# Substitutions in a minibinder against demethylmenaquinone methyltransferase

The target was demethylmenaquinone methyltransferase from Candidatus Schekmanbacteria, possibly a single domain of it.

Target sequence: MATPQYVRRMFASITQRYDLLNHLLSFGLDRSWRKKTAGIALSAGSSVLDICAGTLDLSIEIKEQKNDAMVVSTDFCTEMLIHGIKKIKNNPKIMEIRVLSADAICLPFKDESFNAVTVAFGLRNISQLKKALSEMRRVIKRGGKAVILEFYKPEGLFLSLLFRPYLRFVLPFIGRIISGDKVAYTYLRDSVEGFVSRKEMSERLIEAGFKDVEFKDLSFGIATIHTGVKE

Starting binder sequence: KRKFTVYAVLDPKSESKAGKKAIKLTEAQYDALMNSPSGANVVFATEEDLPKFLKGLKSDPDIEIELAPAPPAE

No binder here was made or assayed; all structures and effects on binding are computed predictions.

## Trial 1: Arginine in place of Met34, leucine in place of Val43

The binder's Met34, in the first helix, lay against target Val72, Arg98 and Phe109, with a backbone hydrogen bond to Arg98. Val43, in the second strand, grazed target Ile85 and Val99.

Predicted binding was weaker than for the starting design. Leu43 met target Val99, but Arg34 gave up the methionine's contacts and sat near target Lys110. Lost nonpolar contact and charge repulsion may both have contributed.

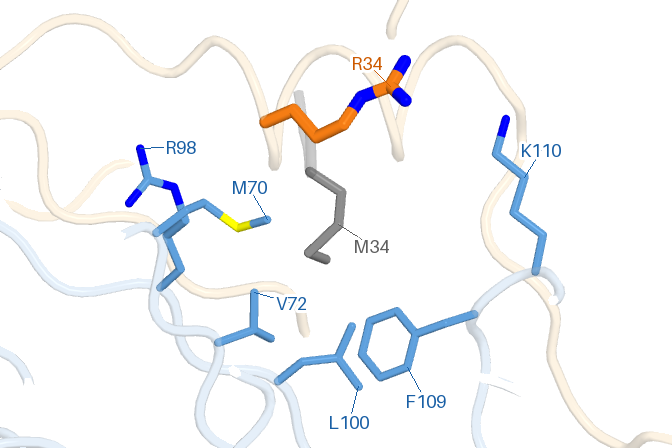
Arginine in place of Met34 near target Val72, Arg98, Phe109 and Lys110, with the old side chain gray, the new one orange and target residues blue. The close-ups each come from a single predicted structure, whose polar contacts are dashed; the text counts only contacts that most of the models share.

## Trial 2: Lysines in place of Gly39 and Asn41

The backbone of binder Gly39, in a loop, hydrogen-bonded to target Glu96. Asn41, in the second strand, touched target Ile97 and bonded to its backbone.

The variant ranked far lower than the running best. Both bonds disappeared, as did the backbone pairing of binder Val42 with target Ile97. Lys41 lay near target Arg98, so repulsion may have helped loosen the paired strands.

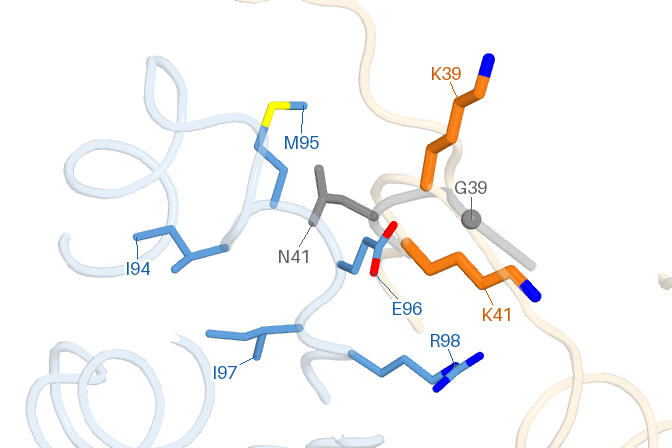
Lysines in place of Gly39 and Asn41, with target Glu96, Ile97 and Arg98.

## Trial 3: Alanine in place of Val43

The binder's Val43 made only glancing contact with target Ile85 and Val99.

Predicted binding was stronger, and this design became the running best. Ala43 itself just brushed target Val99, but the binder shifted: its Phe4 moved from target Ile88 to Ile97, Tyr30 reached target Phe109, and Glu27 formed a salt bridge with target Lys110. The smaller side chain probably let the binder settle differently.

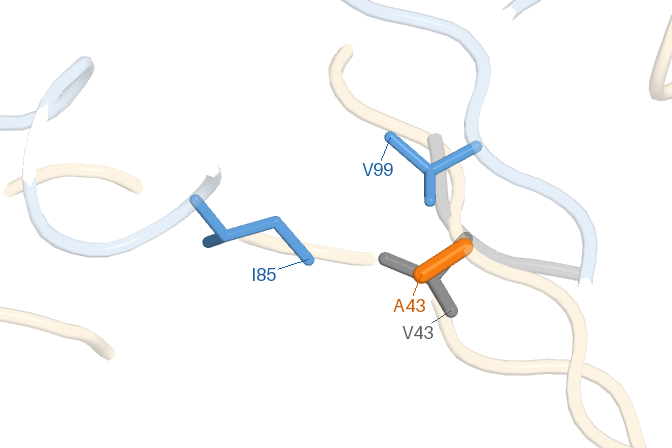
Alanine in place of Val43, beside target Ile85 and Val99.

## Trial 4: Tyrosine in place of Ala18, phenylalanine in place of Asn41

Binder loop residue Ala18 scarcely reached target Gln128, while Asn41 still touched target Ile97 and bonded to its backbone.

Predicted binding was much weaker. Tyr18 only skimmed target Ile105, and Phe41 only skimmed Ile97. A phenyl ring cannot supply an amide's hydrogen bond, a plausible cost, though the tyrosine was not tested separately.

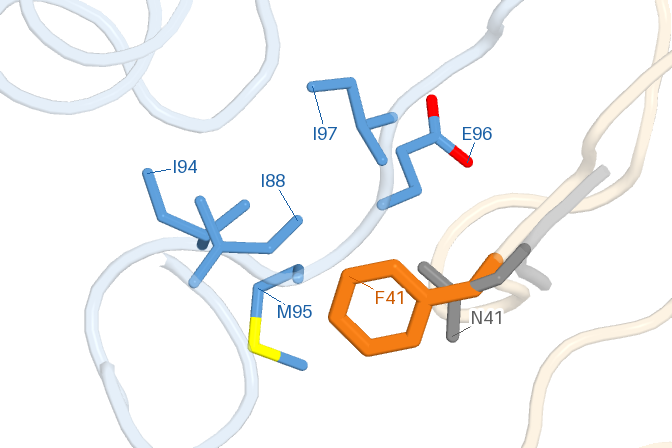
Phenylalanine in place of Asn41, near target Ile88, Glu96 and Ile97.

## Trial 5: Arginine in place of Phe44

The binder's Phe44, in the second strand, paired with the backbone of target Val99 and rested against Leu100.

This substitution alone ranked the design far lower, and the binder could not be placed reliably. Arginine can make the same backbone bonds, so the likelier problem was losing a large hydrophobic side chain or bringing charge beside the target's leucine.

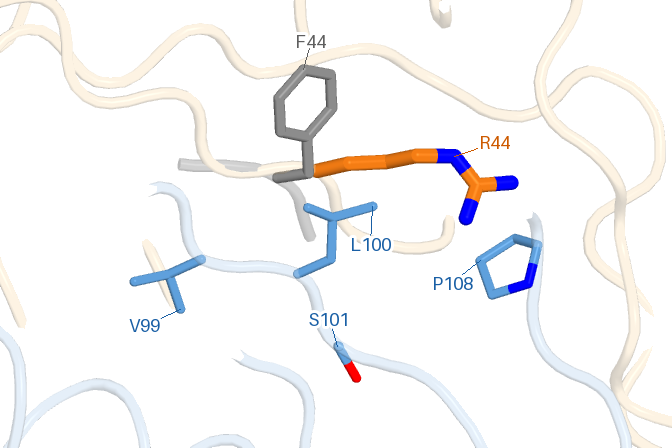
Arginine in place of Phe44, with target Val99, Leu100, Ser101 and Pro108.

## Trial 6: Leucine in place of Glu27, asparagine in place of Asp60

The binder's Glu27, in the first helix, formed a salt bridge with target Lys110. Asp60, in a loop, formed one with target Lys89.

Predicted binding was far weaker, and the modelled arrangement was uncertain. Neutral side chains cannot keep these bridges, but which substitution mattered more remained unresolved.

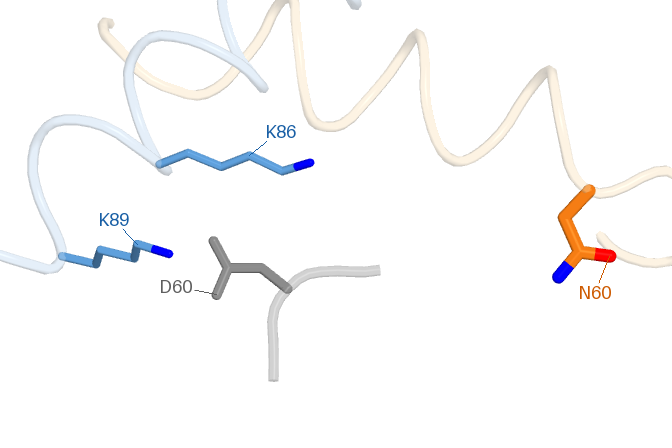
Asparagine in place of Asp60, laid onto the earlier design's pose near target Lys86 and Lys89.

## Trial 7: Glycine in place of Arg2, methionine in place of Leu33

Binder Arg2, in the first strand, lay along target Lys89 and hydrogen-bonded to the backbones of Asn91 and Ile94. Leu33, in the first helix, touched target Val72 and Phe109, its backbone bonding to Arg98.

The pair ranked much lower. Met33 kept the leucine's contacts and added target Leu100, whereas Gly2 made only a backbone bond with target Lys89. Binder Asn41 also lost target Ile97. Removing the arginine's long, hydrogen-donating side chain seemed the likelier cause.

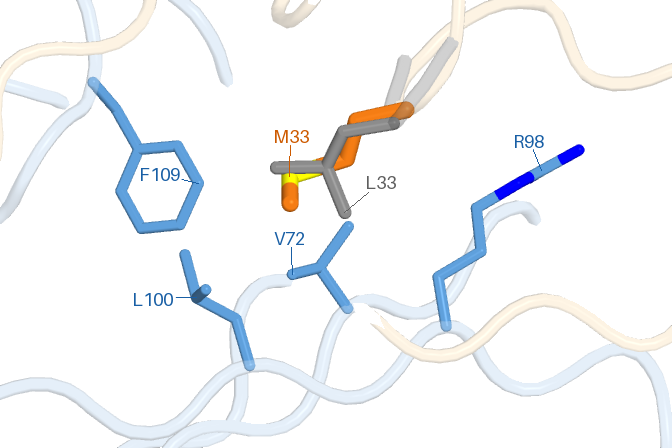
Methionine in place of Leu33, among target Val72, Arg98, Leu100 and Phe109.

## Trial 8: Lysine in place of Arg2, aspartate in place of Ser59

The binder's Arg2 again started out against target Lys89, bonded to Asn91 and Ile94. Ser59, in the second helix, hydrogen-bonded to target Lys86.

Predicted binding was about the same, and the running best was retained. Lys2 kept target Lys89 and Ile94, suggesting that another long, positive side chain could serve. Asp59 lost the serine's bond and only grazed target Arg8.

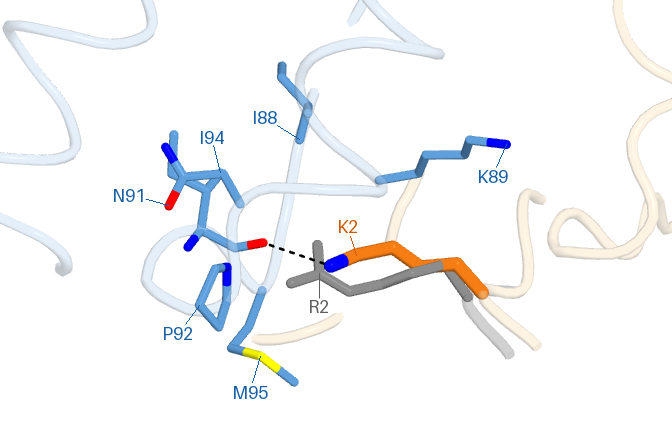
Lysine in place of Arg2, with target Lys89, Asn91 and Ile94.

## Trial 9: Glutamates in place of Lys17 and Gly56

Binder loop residue Lys17 had no lasting contact with the target. Gly56, in the second helix, bonded through its backbone to target Lys86.

The design ranked higher and became the running best, carrying both glutamates forward with Ala43. Glu17 stayed clear of the target, while Glu56 lay against target Ile82 and formed a salt bridge with Lys86. Glutamate suits such a spot, offering a short nonpolar stem and a negative tip, and it favors helices more than glycine does. It was the likelier contributor, though neither substitution was isolated. The bridge from binder Glu27 to target Lys110 disappeared, so it was apparently dispensable.

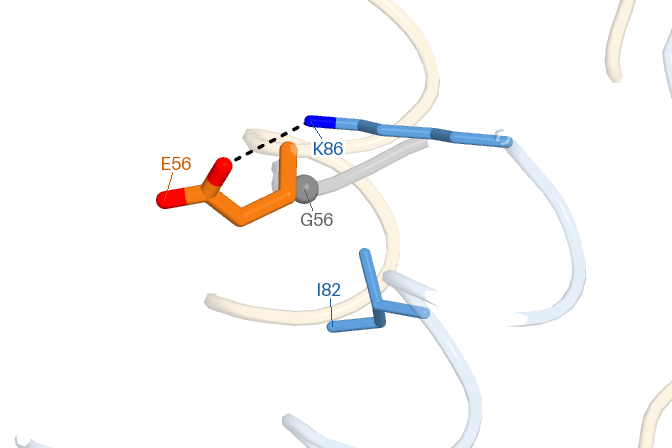
Glutamate in place of Gly56, beside target Ile82 and Lys86.

## Trial 10: Aspartate in place of Met34, arginine in place of Ser38

Binder Met34 now touched target Phe114 and kept its backbone bond to Arg98. Ser38, in a loop, lightly brushed target Met95 and Glu96.

Predicted binding was much weaker. Asp34 lost both contacts and hardly reached target Met70, and Arg38 formed no bridge with target Glu96. Together with trial 1, this suggested that position 34 suited a nonpolar side chain better than either charge, although both trials included another substitution.

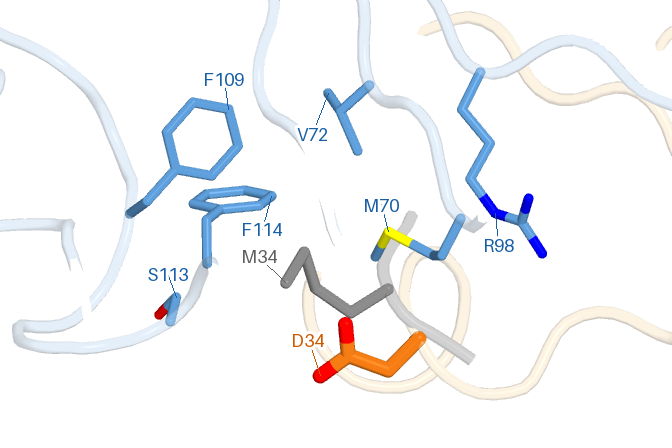
Aspartate in place of Met34, near target Met70, Arg98 and Phe114.

## Trial 11: Proline in place of Asn41

The binder's Asn41 rested on target Glu96 and hydrogen-bonded to the backbone of Ile97.

With proline, the design ranked far lower. Pro41 touched target Ile88 instead, and the bond was gone. Proline can distort a strand, but lysine and phenylalanine had also lost this bond, pointing to the small polar amide as the useful feature.

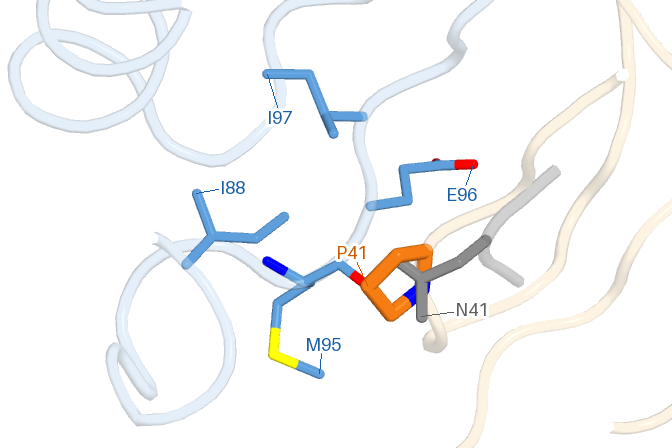
Proline in place of Asn41, with target Ile88, Glu96 and Ile97.

## Trial 12: Aspartate in place of Ser36, arginine in place of Gly39

In the loop before the binder's second strand, Ser36 just reached target Arg98, and the backbone of Gly39 bonded to target Glu96.

Predicted binding was far weaker, with no dependable placement of the binder. Although the new charges looked complementary to those target residues, the loop may have needed glycine's flexibility or small size.

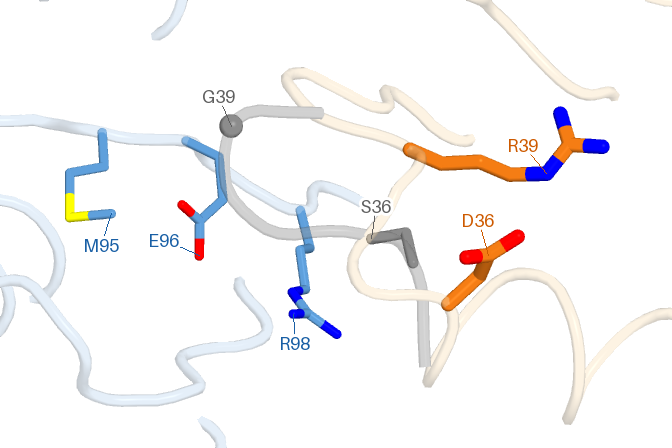
Aspartate in place of Ser36 and arginine in place of Gly39, laid onto the earlier design's pose near target Met95, Glu96 and Arg98.

## Trial 13: Glutamate in place of Tyr30, valine in place of Gly39

Binder Tyr30, in the first helix, lay against target Phe109 and Lys110, hydrogen-bonding to Ser113 and the Lys110 backbone. Gly39 held its bond to target Glu96.

The variant ranked much lower. Glu30 kept the tyrosine's partners, but Val39 lost the bond, and binder Phe44 lost its backbone pairing with target Ser101. Every replacement of Gly39 had accompanied a large drop, consistent with a need for glycine, though none was made alone.

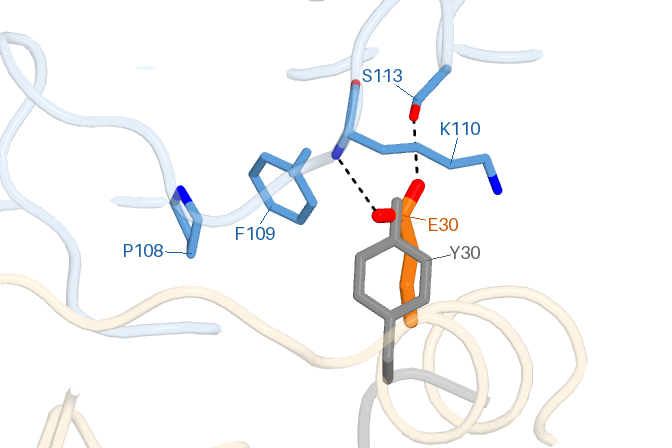
Glutamate in place of Tyr30, with target Phe109, Lys110 and Ser113.

## Trial 14: Glutamates in place of Arg2 and Tyr30

The binder's Arg2 now bonded to the backbones of target Ile88, Lys89, Asn91 and Ile94. Tyr30 engaged target Phe109, Lys110 and Ser113.

Again, predicted binding was far weaker. Glu2 still touched target Lys89 but lost the hydrogen bonds, probably because a carboxylate cannot donate to backbone carbonyls as arginine and lysine can. Glu30 kept its partners, yet it appeared in both of these large drops, so losing the aromatic ring may also have mattered.

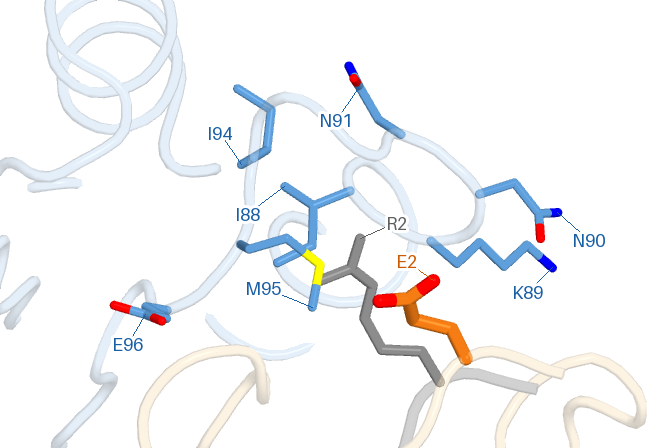
Glutamate in place of Arg2, near target Ile88, Lys89, Asn91 and Ile94.

## Trial 15: Leucine in place of Phe4, isoleucine in place of Leu33

Binder Phe4, in the first strand, touched target Ile85 and Ile97. Leu33 met target Val72 and Phe109, with its backbone bonded to Arg98.

The ranking was essentially unchanged, and the running best stood. Leu4 kept only target Ile85, while Ile33 exchanged target Phe109 for Leu100 and retained its other contacts. These hydrophobic patches seemed to tolerate different nonpolar shapes.

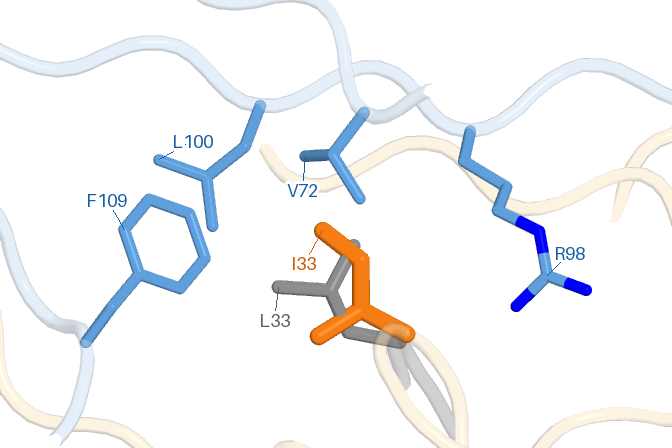
Isoleucine in place of Leu33, among target Val72, Arg98, Leu100 and Phe109.

## Trial 16: Glutamate in place of Leu33, alanine in place of Phe44

The binder's Leu33 occupied the patch at target Val72 and Phe109. Phe44 touched target Leu100 and paired with the backbones of Val99 and Ser101.

This variant ranked far lower. The binder shifted, and Glu33 left the patch, only grazing target Arg98; its charge probably suited that nonpolar surface poorly. Ala44 kept the phenylalanine's partners, though its reduced bulk could also have contributed.

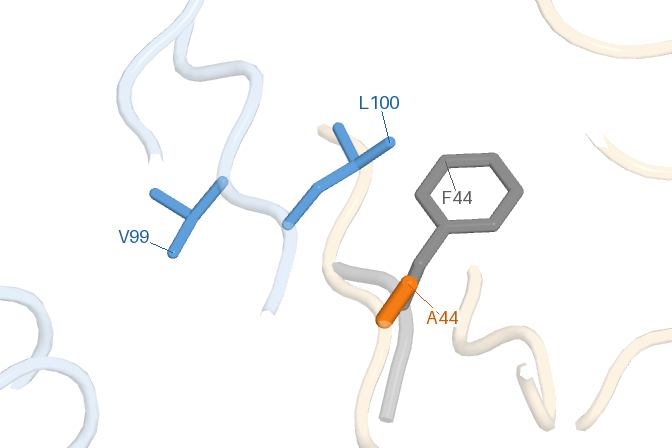
Alanine in place of Phe44, beside target Val99 and Leu100.

## Trial 17: Leucine in place of Ile23, phenylalanine in place of Val42

Binder loop residue Ile23 rested on target Leu100 and Pro108. Val42, in the second strand, touched target Arg98 and paired with the backbones of Ile97 and Val99.

Predicted binding was weaker. Leu23 moved to target Ala102. Phe42 preserved the strand pairing but lost target Arg98, as did the backbone of binder Met34. The bulky ring may have fitted poorly, though the leucine's share was unknown.

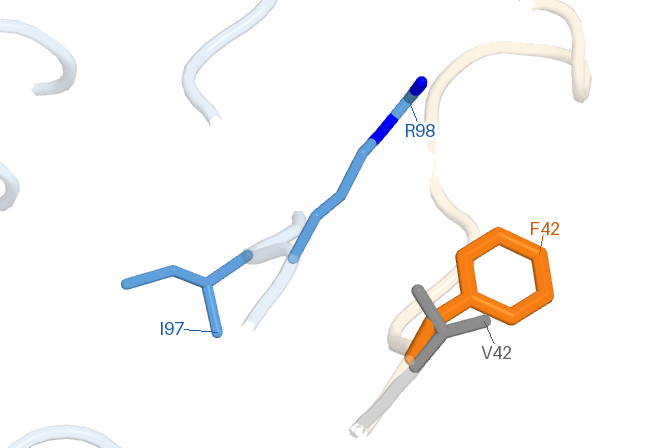
Phenylalanine in place of Val42, with target Ile97 and Arg98.

## The final design

The best design came from trial 9, with alanine in place of Val43 and glutamates in place of Lys17 and Gly56. It ranked far higher than the start, and its interface was predicted with confidence.

Final binder sequence: KRKFTVYAVLDPKSESEAGKKAIKLTEAQYDALMNSPSGANVAFATEEDLPKFLKELKSDPDIEIELAPAPPAE

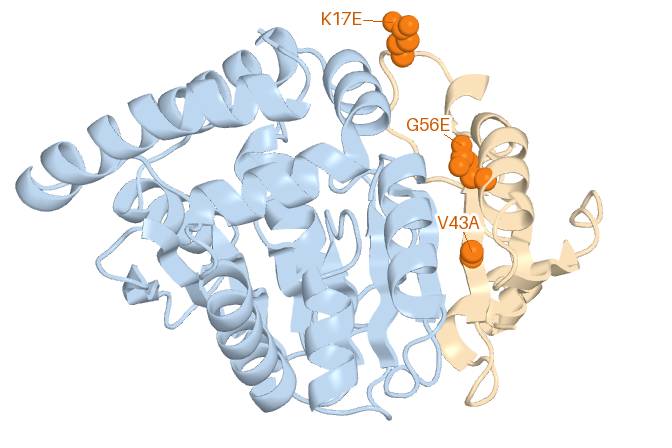
The final complex, with the target pale blue, the binder pale orange and side chains that differ from the start as orange spheres.

## What the predictions favored for this target

The predictions favored a binder strand paired with the target's backbone at Ile97, Val99 and Ser101. In and beside that strand, the preferred binder residues were glycine at 39, asparagine at 41, compact valine at 42, small alanine at 43 and phenylalanine at 44. Single substitutions supported positions 41, 43 and 44; the other preferences were inferred from pairs.

Nonpolar side chains at binder positions 33 and 34 suited target Val72, Phe109 and Phe114, with Tyr30 alongside. Another at position 4 met target Ile85, as did the untested Phe53 and Leu57. Position 2 favored arginine or lysine reaching the target backbone around Ile94. Acidic binder residues complemented the target's lysines: Glu56 at Lys86, and Asp60 and the untested Asp62 at Lys89.

The predictions argued against charge at binder positions 33, 34 and 44, glutamate at 30, glycine or glutamate at 2, and replacing Gly39 or Asn41. Added charge looked useful where it met an opposite charge without displacing a hydrophobic contact or a hydrogen bond near the paired strands.